# A minibinder for a DUF7718 domain, round by round

The target was a DUF7718 domain-containing protein from Chloroflexota.

Target sequence: MTEREFLIYLDPETRLCRYRHYHVSDGKEITEFRIQLEVLVKGEWYAVVRYDTAHGTPHRDILHPNGEQTKDWFEGYSVADVLTIGQSDIMENWPSYRDRFIKEMKK

Starting design: KRIFAKVERDDETLTKELYFYYSKKGEYTPVVIIRFSKGIDYDDIDKFIKELMKKFVARRADDDDDEEDAEKAFKELIKAILKYLLR

This is the structural model for those sequences.
């Protein structure tokens, strides 16, 4: 059993957006993970979208500044497939996720 | 030779950071910064950098254009980083 944890800053010049990654492997397969996009707003880091294996079935959480969240379940998908889907989604779409979250924070 | 990697260590936090820079006409632009917390040591990072640099040197021998190559290199670098770190 191995664990890996790392951050990737997606906007390295400003460091306001980062990909946080955690997973457990049994040597050949990833058995659990938690990945999320985080944005820094007014001195605080907020999770904006998360893919993880909590509660036994892989799922995506869309997170909002008001505390609401939407869960999308990936029934019938392998852990590895959802991790790949989630990484691709975050790496392709992080600016849109950031812009949506920041827009929602404006009051 | 267009992509450079630098490892920085903060002894107080024991944080290991890996910086990838794109070099164009003497300018260095950071394109990826990775901070390692668990499961990767300095020997692993050195091997990782060596593997990535071999891959990127081989790919650039075929097609070398300044602006399109920078964006393409970033996307390929992210893909290779994630592939390696999932082992």
């Amino acid at each position: 059993m191995t664990e890996r944890e790392f951050l990737i800053y997606l906007d390295p010049e400003t460091r306001l957006c980062r990909y946080r990654h955690y997973h457990v492997s049994d040597g050949k397969e990833i058995t659990e993970f938690r990945i999320q996009l985080e944005v820094l707003v007014k001195g605080e880091w907020y999770a904006v979208v998360r893919y993880d294996t909590a509660h036994g079935t892989p799922h995506r959480d869309i997170l909002h500044p008001n505390g609401e969240q939407t869960k999308d379940w990936f029934e019938g998908y392998s852990v590895a497939d959802v991790l790949t889907i989630g990484q691709s989604d975050i790496m392709e779409n992080w600016p849109s996720y950031r812009d949506r979250f920041i827009k929602e924070m404006k009051k | 030779k267009r992509i450079f990697a630098k490892v920085e260590r903060d002894d107080e936090t024991l944080t290991k950071e890996l910086y990838f820079y794109y070099s164009k006409k003497g300018e260095y632009t950071p394109v990826v910064i990775i901070r390692f917390s668990k499961g990767i040591d300095y020997d692993d990072i050195d091997k990782f950098i060596k593997e990535l640099m071999k891959k990127f040197v081989a790919r650039r021998a075929d097609d070398d254009d300044d602006e399109e190559d920078a964006e393409k290199a970033f996307k390929e670098l992210i893909k290779a980083i994630l592939k390696y770190l999932l082992r």

The 87-residue binder laid its third strand alongside the target, pairing backbones with target Glu5, Leu7 and Tyr9. The next loop met target Arg4, while the binder's second helix leaned on target Phe6, Ile30, Leu83, Gln87 and Met91. All structures and outcomes here were computed, and none was measured.

Each round made one or more swaps in the parent sequence, the best design up to then, and was judged against it.

## Round 1: Asp10Asn

Binder Asp10, in the first strand, had no steady contact with the target. The Asp10Asn variant was predicted to bind on par with the parent sequence. Asparagine made no lasting contact either, so this charge apparently mattered little.

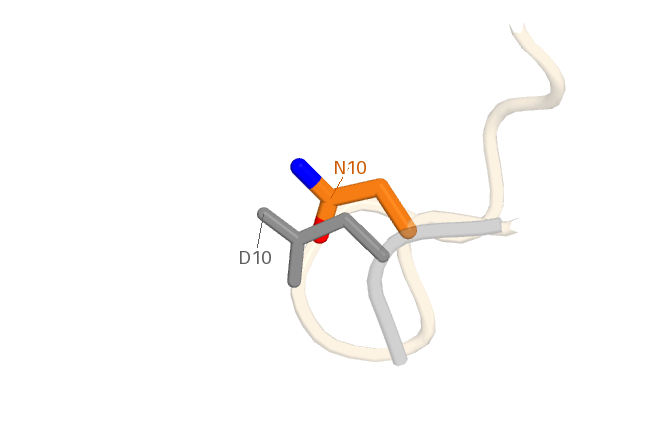
Asp10Asn, with no target residue near enough to draw; close-ups show old side chains in gray, new ones in orange and target residues in blue. In every panel, a dashed line is a polar contact in that particular model; some don't hold up in repeat predictions, and the text doesn't count them.

## Round 2: Ile33Val, Leu82Glu, Leu85Met

Binder Ile33 paired with target Tyr9 and lay against Pro12. In the second helix, Leu82 touched target Phe6, Gln87 and Met91, and Leu85 met Phe6 and Arg4.

With these swaps, predicted binding suffered badly, and the complex could not be modelled with confidence. Burying glutamate's charge against phenylalanine and methionine was a plausible cause, though no swap was tested alone.

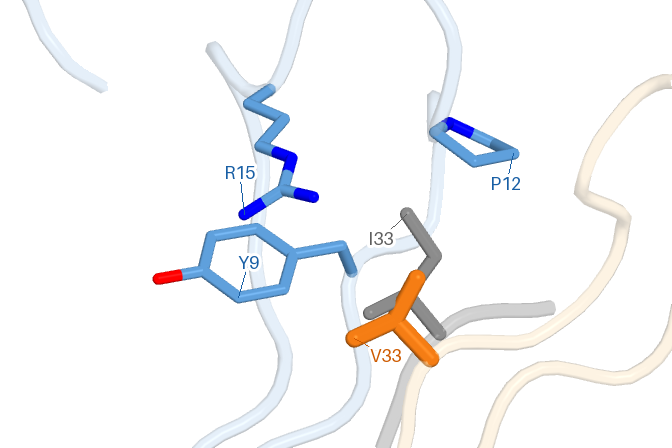
Ile33Val, laid onto the earlier design's pose, with target Tyr9, Pro12 and Arg15.

## Round 3: Glu17Phe, Pro30Val, Arg35Pro

Binder Glu17 formed a salt bridge with target Arg15, and Pro30 rested on target Pro12 and Glu13. Binder Arg35 paired with target Leu7, hydrogen-bonded to Tyr9 and sat near the like charge of Arg15.

Against the parent sequence, the computed outcome was strongly negative, with no reliable placement of the binder. Proline lacks the backbone NH used in strand pairing, which made Arg35Pro a suspect, but the other swaps could also have contributed.

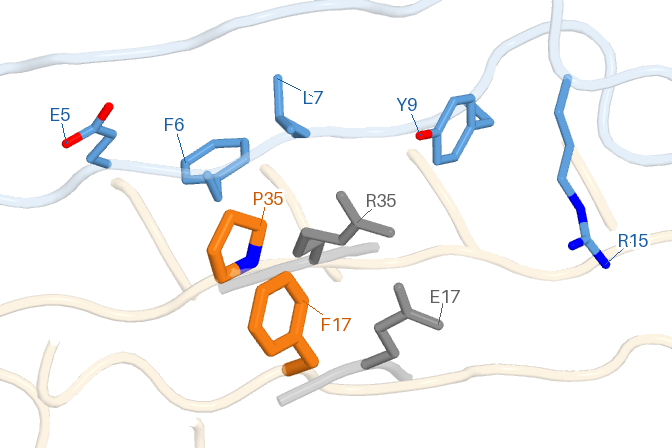
Arg35Pro and Glu17Phe, with target Glu5, Phe6, Leu7, Tyr9 and Arg15.

## Round 4: Ser37His, Lys38Ala, Leu86His

Binder Ser37 and Lys38 both paired with the backbone of target Glu5, and Lys38 formed a salt bridge with target Glu3. Binder Leu86 nestled against target Ile30 and Leu83.

This variant's predicted binding was weaker than the parent's. The binder shifted: His37 lay against target Glu3 and Glu5, Ala38 lost its hold, and His86 hydrogen-bonded to target Gln87. Binder Tyr22 and Lys24 reached target Pro12 and Glu13, respectively, but probably could not make up for the lost pairing, salt bridges and hydrophobic contact.

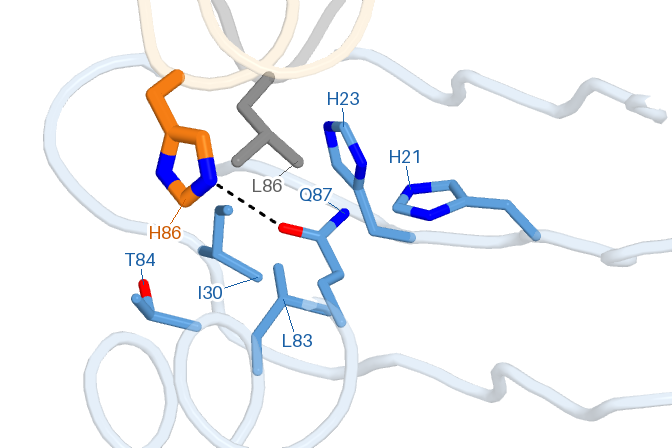
Leu86His, with target His21, His23, Ile30, Leu83, Thr84 and Gln87.

## Round 5: Leu86Met

Binder Leu86, the helix's contact with target Ile30 and Leu83, changed alone. Predicted binding was essentially unaffected. Methionine kept both partners and also reached target Phe6 and His21. The site seemed to accept another flexible hydrophobic side chain without rewarding its reach, and leucine stayed.

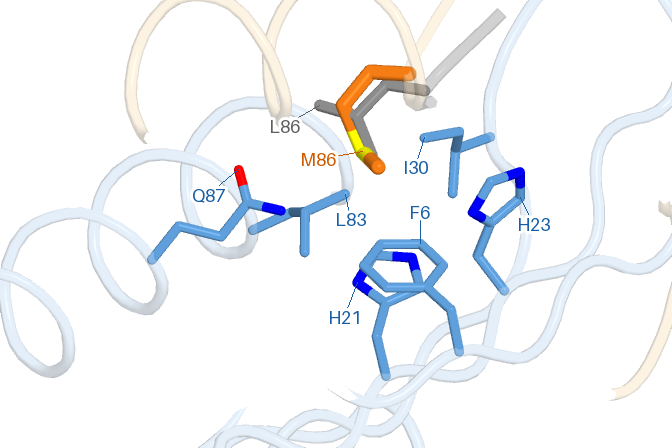
Leu86Met, with target Phe6, His21, His23, Ile30, Leu83 and Gln87.

## Round 6: Arg35Glu, Ile40Phe, Leu85Ala

Binder Arg35 touched target Leu7 and Tyr9, close to the positive Arg15. Ile40, in the loop, lay against target Arg4, and Leu85 touched target Phe6 while its backbone bonded to Arg4.

The computed outcome was positive for binding, and this variant became the parent sequence. Glu35 kept the pairing with target Leu7 but gave up Tyr9, Phe40 touched both target Arg4 and Phe6, and Ala85 kept leucine's contacts. Binder Glu17 lost its salt bridge. Relief of repulsion near target Arg15 and aromatic contact with Phe6 were both plausible benefits, but could not be separated.

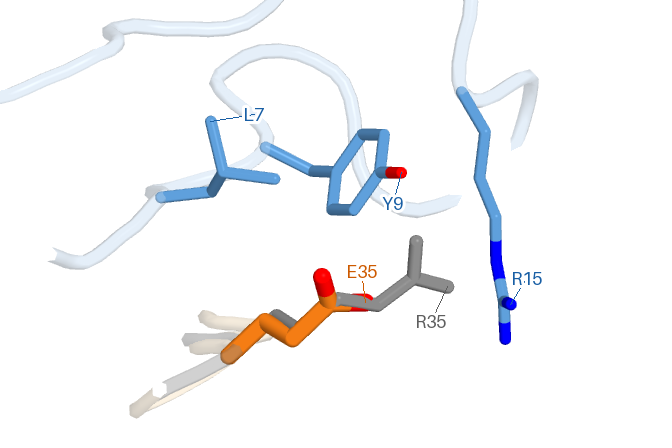
Arg35Glu, with target Leu7, Tyr9 and Arg15.

## Round 7: Val31Leu, Phe74Val, Arg87Gln

Binder Val31 only grazed target Pro12, as Phe74 did target Leu10. The binder's terminal Arg87 hydrogen-bonded through its backbone to target Arg4.

This variant was predicted to bind more strongly than the parent sequence, and replaced it. Leu31 remained marginal, Val74 had no steady partner, and binder Gln87 kept the backbone bond. Removing a positive charge near target Arg4 may have helped, but the contacts themselves did not explain the gain.

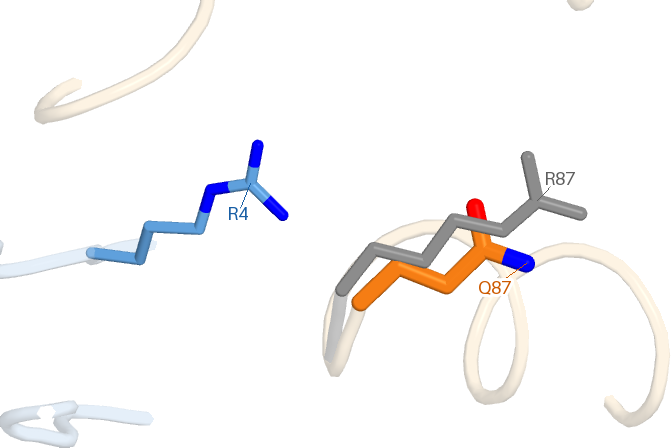
Arg87Gln, with target Arg4.

## Round 8: Ile49Ala

Binder Ile49, in the first helix, had no lasting contact with the target. With Ile49Ala, predicted binding improved, and the swap was carried forward.

Alanine made no steady contact either. Elsewhere, binder Thr29 settled against target Glu13, and binder Ile34 and Phe36 against target Phe6, while binder Tyr84 lost a backbone bond to target Arg4. The smaller side chain may have let the binder's strand seat itself differently.

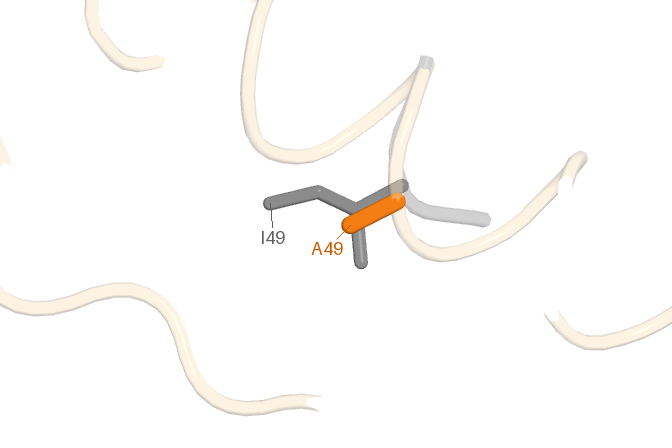
Ile49Ala, with no target residue near enough to draw.

## Round 9: Pro30Leu

Binder Pro30, early in the third strand, sat against target Pro12 and Glu13. Computed against the parent sequence, Pro30Leu was strongly negative for binding.

Leucine kept only target Pro12, and the contacts gained in round 8 disappeared. Proline's compact ring and restricted backbone probably positioned the strand in a way that leucine could not.

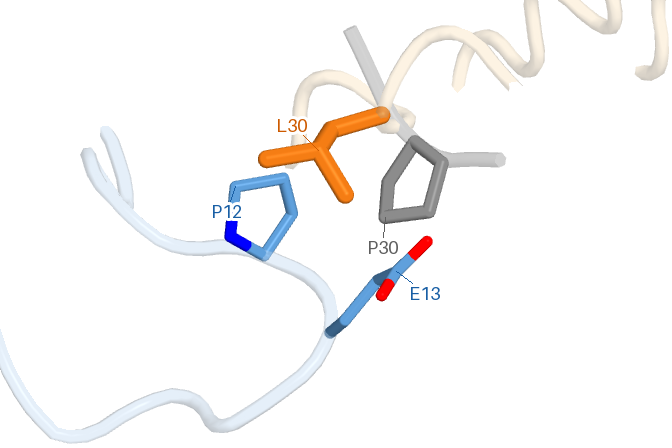
Pro30Leu, with the old binder laid onto the new pose, beside target Pro12 and Glu13.

## Round 10: Pro30Leu, Ile33Val, Ile78Arg

Binder Pro30 met target Pro12 and Glu13, Ile33 met target Tyr9 and Pro12, and Ile78, in the second helix, touched target Met91. This variant's predicted binding was weaker than the parent's.

Leu30 touched target Pro12 and bonded through its backbone to Glu13, Val33 kept isoleucine's contacts, and Arg78 traded target Met91 for a hydrogen bond to the backbone of Leu10. The round 8 gains vanished again. The loss was milder than with Pro30Leu alone, so the accompanying swaps may have partly compensated.

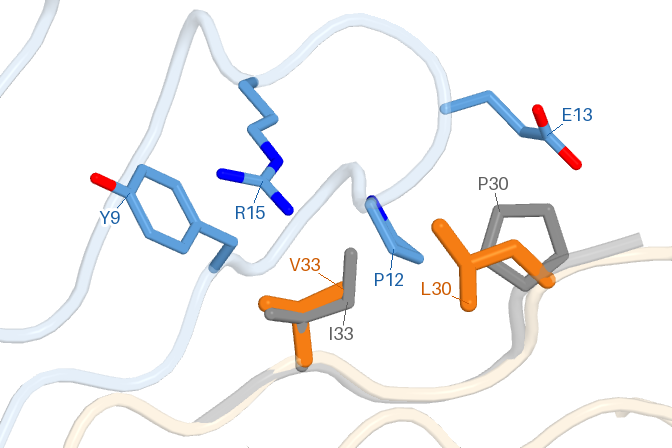
Ile33Val and Pro30Leu, with target Tyr9, Pro12, Glu13 and Arg15.

## Round 11: Leu31Arg, Glu35Lys, Phe36Tyr

Binder Leu31 brushed target Pro12, Glu35 paired with target Leu7, and Phe36 pressed against target Phe6. With these swaps, predicted binding suffered severely.

Arg31 stayed peripheral, and Lys35 kept the pairing and added target Tyr9. Tyr36 only skimmed target Glu5 and Phe6, and binder Ile34 also lost Phe6. Looser packing there, or positive charge returning near target Arg15, could have been responsible.

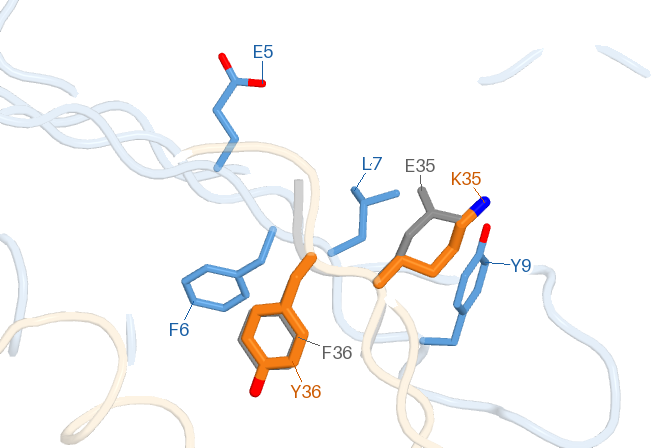
Glu35Lys and Phe36Tyr, with target Glu5, Phe6, Leu7 and Tyr9.

## Round 12: Pro30Tyr

Binder Pro30, resting on target Pro12 and Glu13, now gave way to an aromatic residue. The computed outcome was strongly negative relative to the parent sequence.

Tyrosine found no steady partner. Binder Leu31 took up target Pro12, but Thr29, Ile34 and Phe36 lost their round 8 gains. As with leucine, a larger side chain seemed a poor substitute for proline's shape.

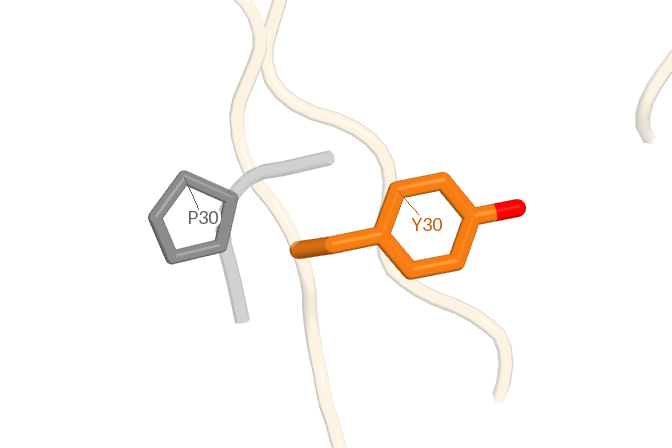
Pro30Tyr, with the old binder laid onto the new pose and no target residue near enough to draw.

## Round 13: Ile34Thr

Binder Ile34, midway along the third strand, touched target Phe6 and Ile8. The Ile34Thr variant was predicted to bind about as well as the parent sequence, which was retained. Threonine kept both contacts, and binder Glu35 gained target Tyr9. Both residues branch at the beta carbon and suit strands, which may explain the tolerance.

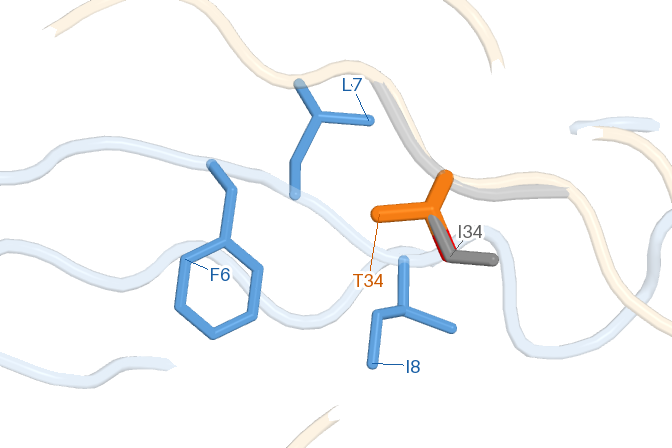
Ile34Thr, with target Phe6, Leu7 and Ile8.

## Round 14: Tyr19Phe

Binder Tyr19, in the second strand, had begun with a hydrogen bond to target Arg15 but by now hardly reached it. With Tyr19Phe, predicted binding was about the same, and the swap was not kept. Phenylalanine was equally marginal, suggesting that the hydroxyl contributed little. Binder Ile33 gained target Arg15, while Thr29 lost target Glu13.

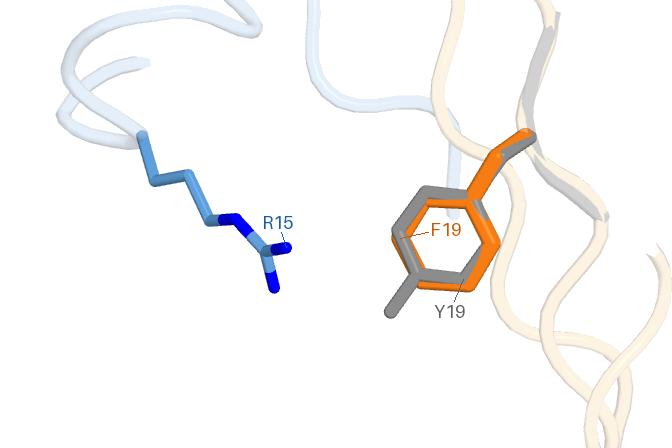
Tyr19Phe, with target Arg15.

## Round 15: Thr29Ala, Leu31Ile, Leu86Gln

Binder Thr29 lay against target Glu13, Leu31 grazed target Pro12, and Leu86 touched target Ile30 and Leu83. Against the parent sequence, the computed outcome was negative.

Ala29 and Ile31 made only glancing contact. Gln86 touched target His21 and Ile30 and hydrogen-bonded to target Gln87, but lost Leu83; binder Phe36 also lost target Phe6. As in round 4, a polar residue at 86 may have been a poor trade, though neither round isolated it.

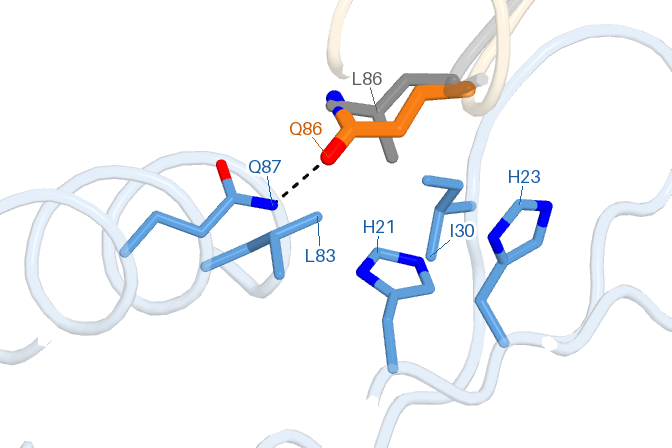
Leu86Gln, with target His21, His23, Ile30, Leu83 and Gln87.

## Round 16: Tyr84Gln

Binder Tyr84, late in the second helix, only brushed target Arg4. The Tyr84Gln variant was predicted to bind more weakly than the parent sequence.

Glutamine was just as peripheral. Binder Glu17, Tyr19 and Ile33 engaged target Arg15, while Thr29, Phe36 and Lys38 lost close contact with target Glu13, Phe6 and Glu3, respectively. With no direct contact to explain the loss, tyrosine may have been supporting the binder's own fold.

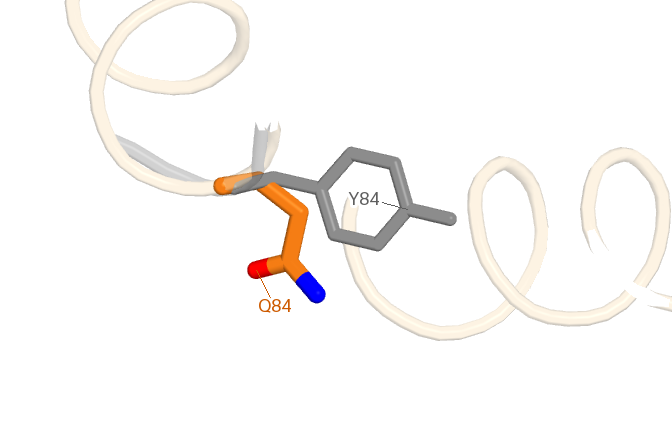
Tyr84Gln, with no target residue near enough to draw.

## Round 17: Phe40Tyr

Binder Phe40, in the loop, lay against target Arg4 and Phe6. With Phe40Tyr, predicted binding barely changed, and phenylalanine stayed. Tyrosine kept both partners and added target Glu5, while binder Ala85 lost its bond to target Arg4 and Thr29 lost target Glu13. Either aromatic ring seemed to fit.

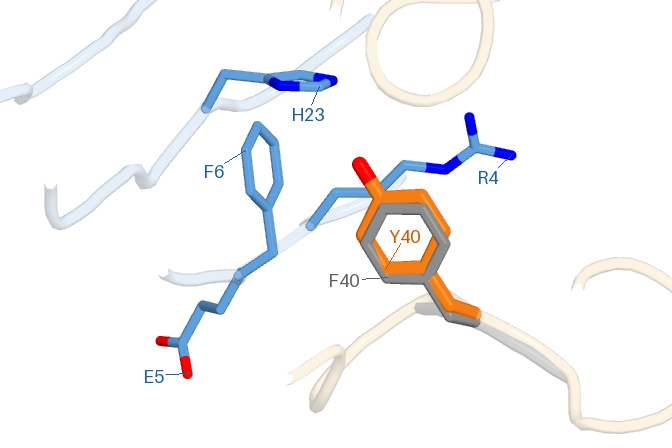
Phe40Tyr, with target Arg4, Glu5, Phe6 and His23.

## The final design

The best design came from round 8 and carried Val31Leu, Arg35Glu, Ile40Phe, Ile49Ala, Phe74Val, Leu85Ala and Arg87Gln. It was predicted to bind far better than the starting design, with a confidently modelled interface.

Final sequence: KRIFAKVERDDETLTKELYFYYSKKGEYTPLVIIEFSKGFDYDDIDKFAKELMKKFVARRADDDDDEEDAEKAVKELIKAILKYALQ

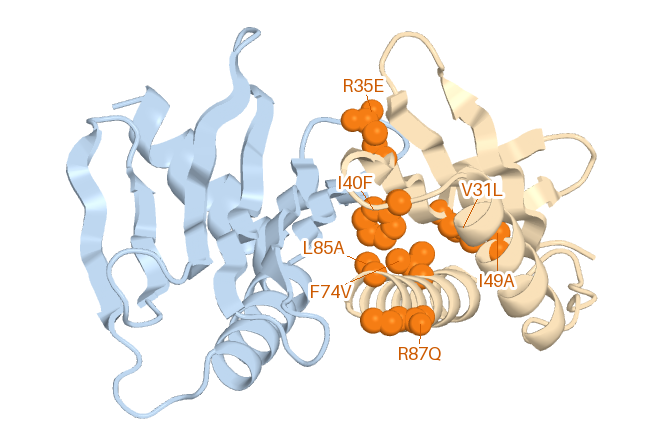
The whole final complex, with the target in pale blue, the binder in pale orange and side chains that differ from the start as orange spheres.

## What this target wants from a binder

The predictions favored a binder strand, residues 33 to 38, paired with target Glu5, Leu7 and Tyr9, with Lys38 facing target Glu3. The clearest side-chain preference was for proline at binder position 30, against target Pro12 and Glu13.

Around target Phe6, they favored mostly nonpolar contact from binder Phe36, Leu82 and Ala85, isoleucine or threonine at 34, and phenylalanine or tyrosine at 40. Leucine or methionine at 86 suited target Ile30 and Leu83, and Ile78 covered target Met91. Away from direct contact, alanine beat isoleucine at binder position 49, and tyrosine beat glutamine at 84.

Leucine and tyrosine at binder position 30 were the clearest things to avoid. More tentatively, since the evidence came from combined swaps, the predictions disfavored proline at 35, charged or polar residues at 82 and 86, and positive charge at 35 and 87, near target Arg15 and Arg4.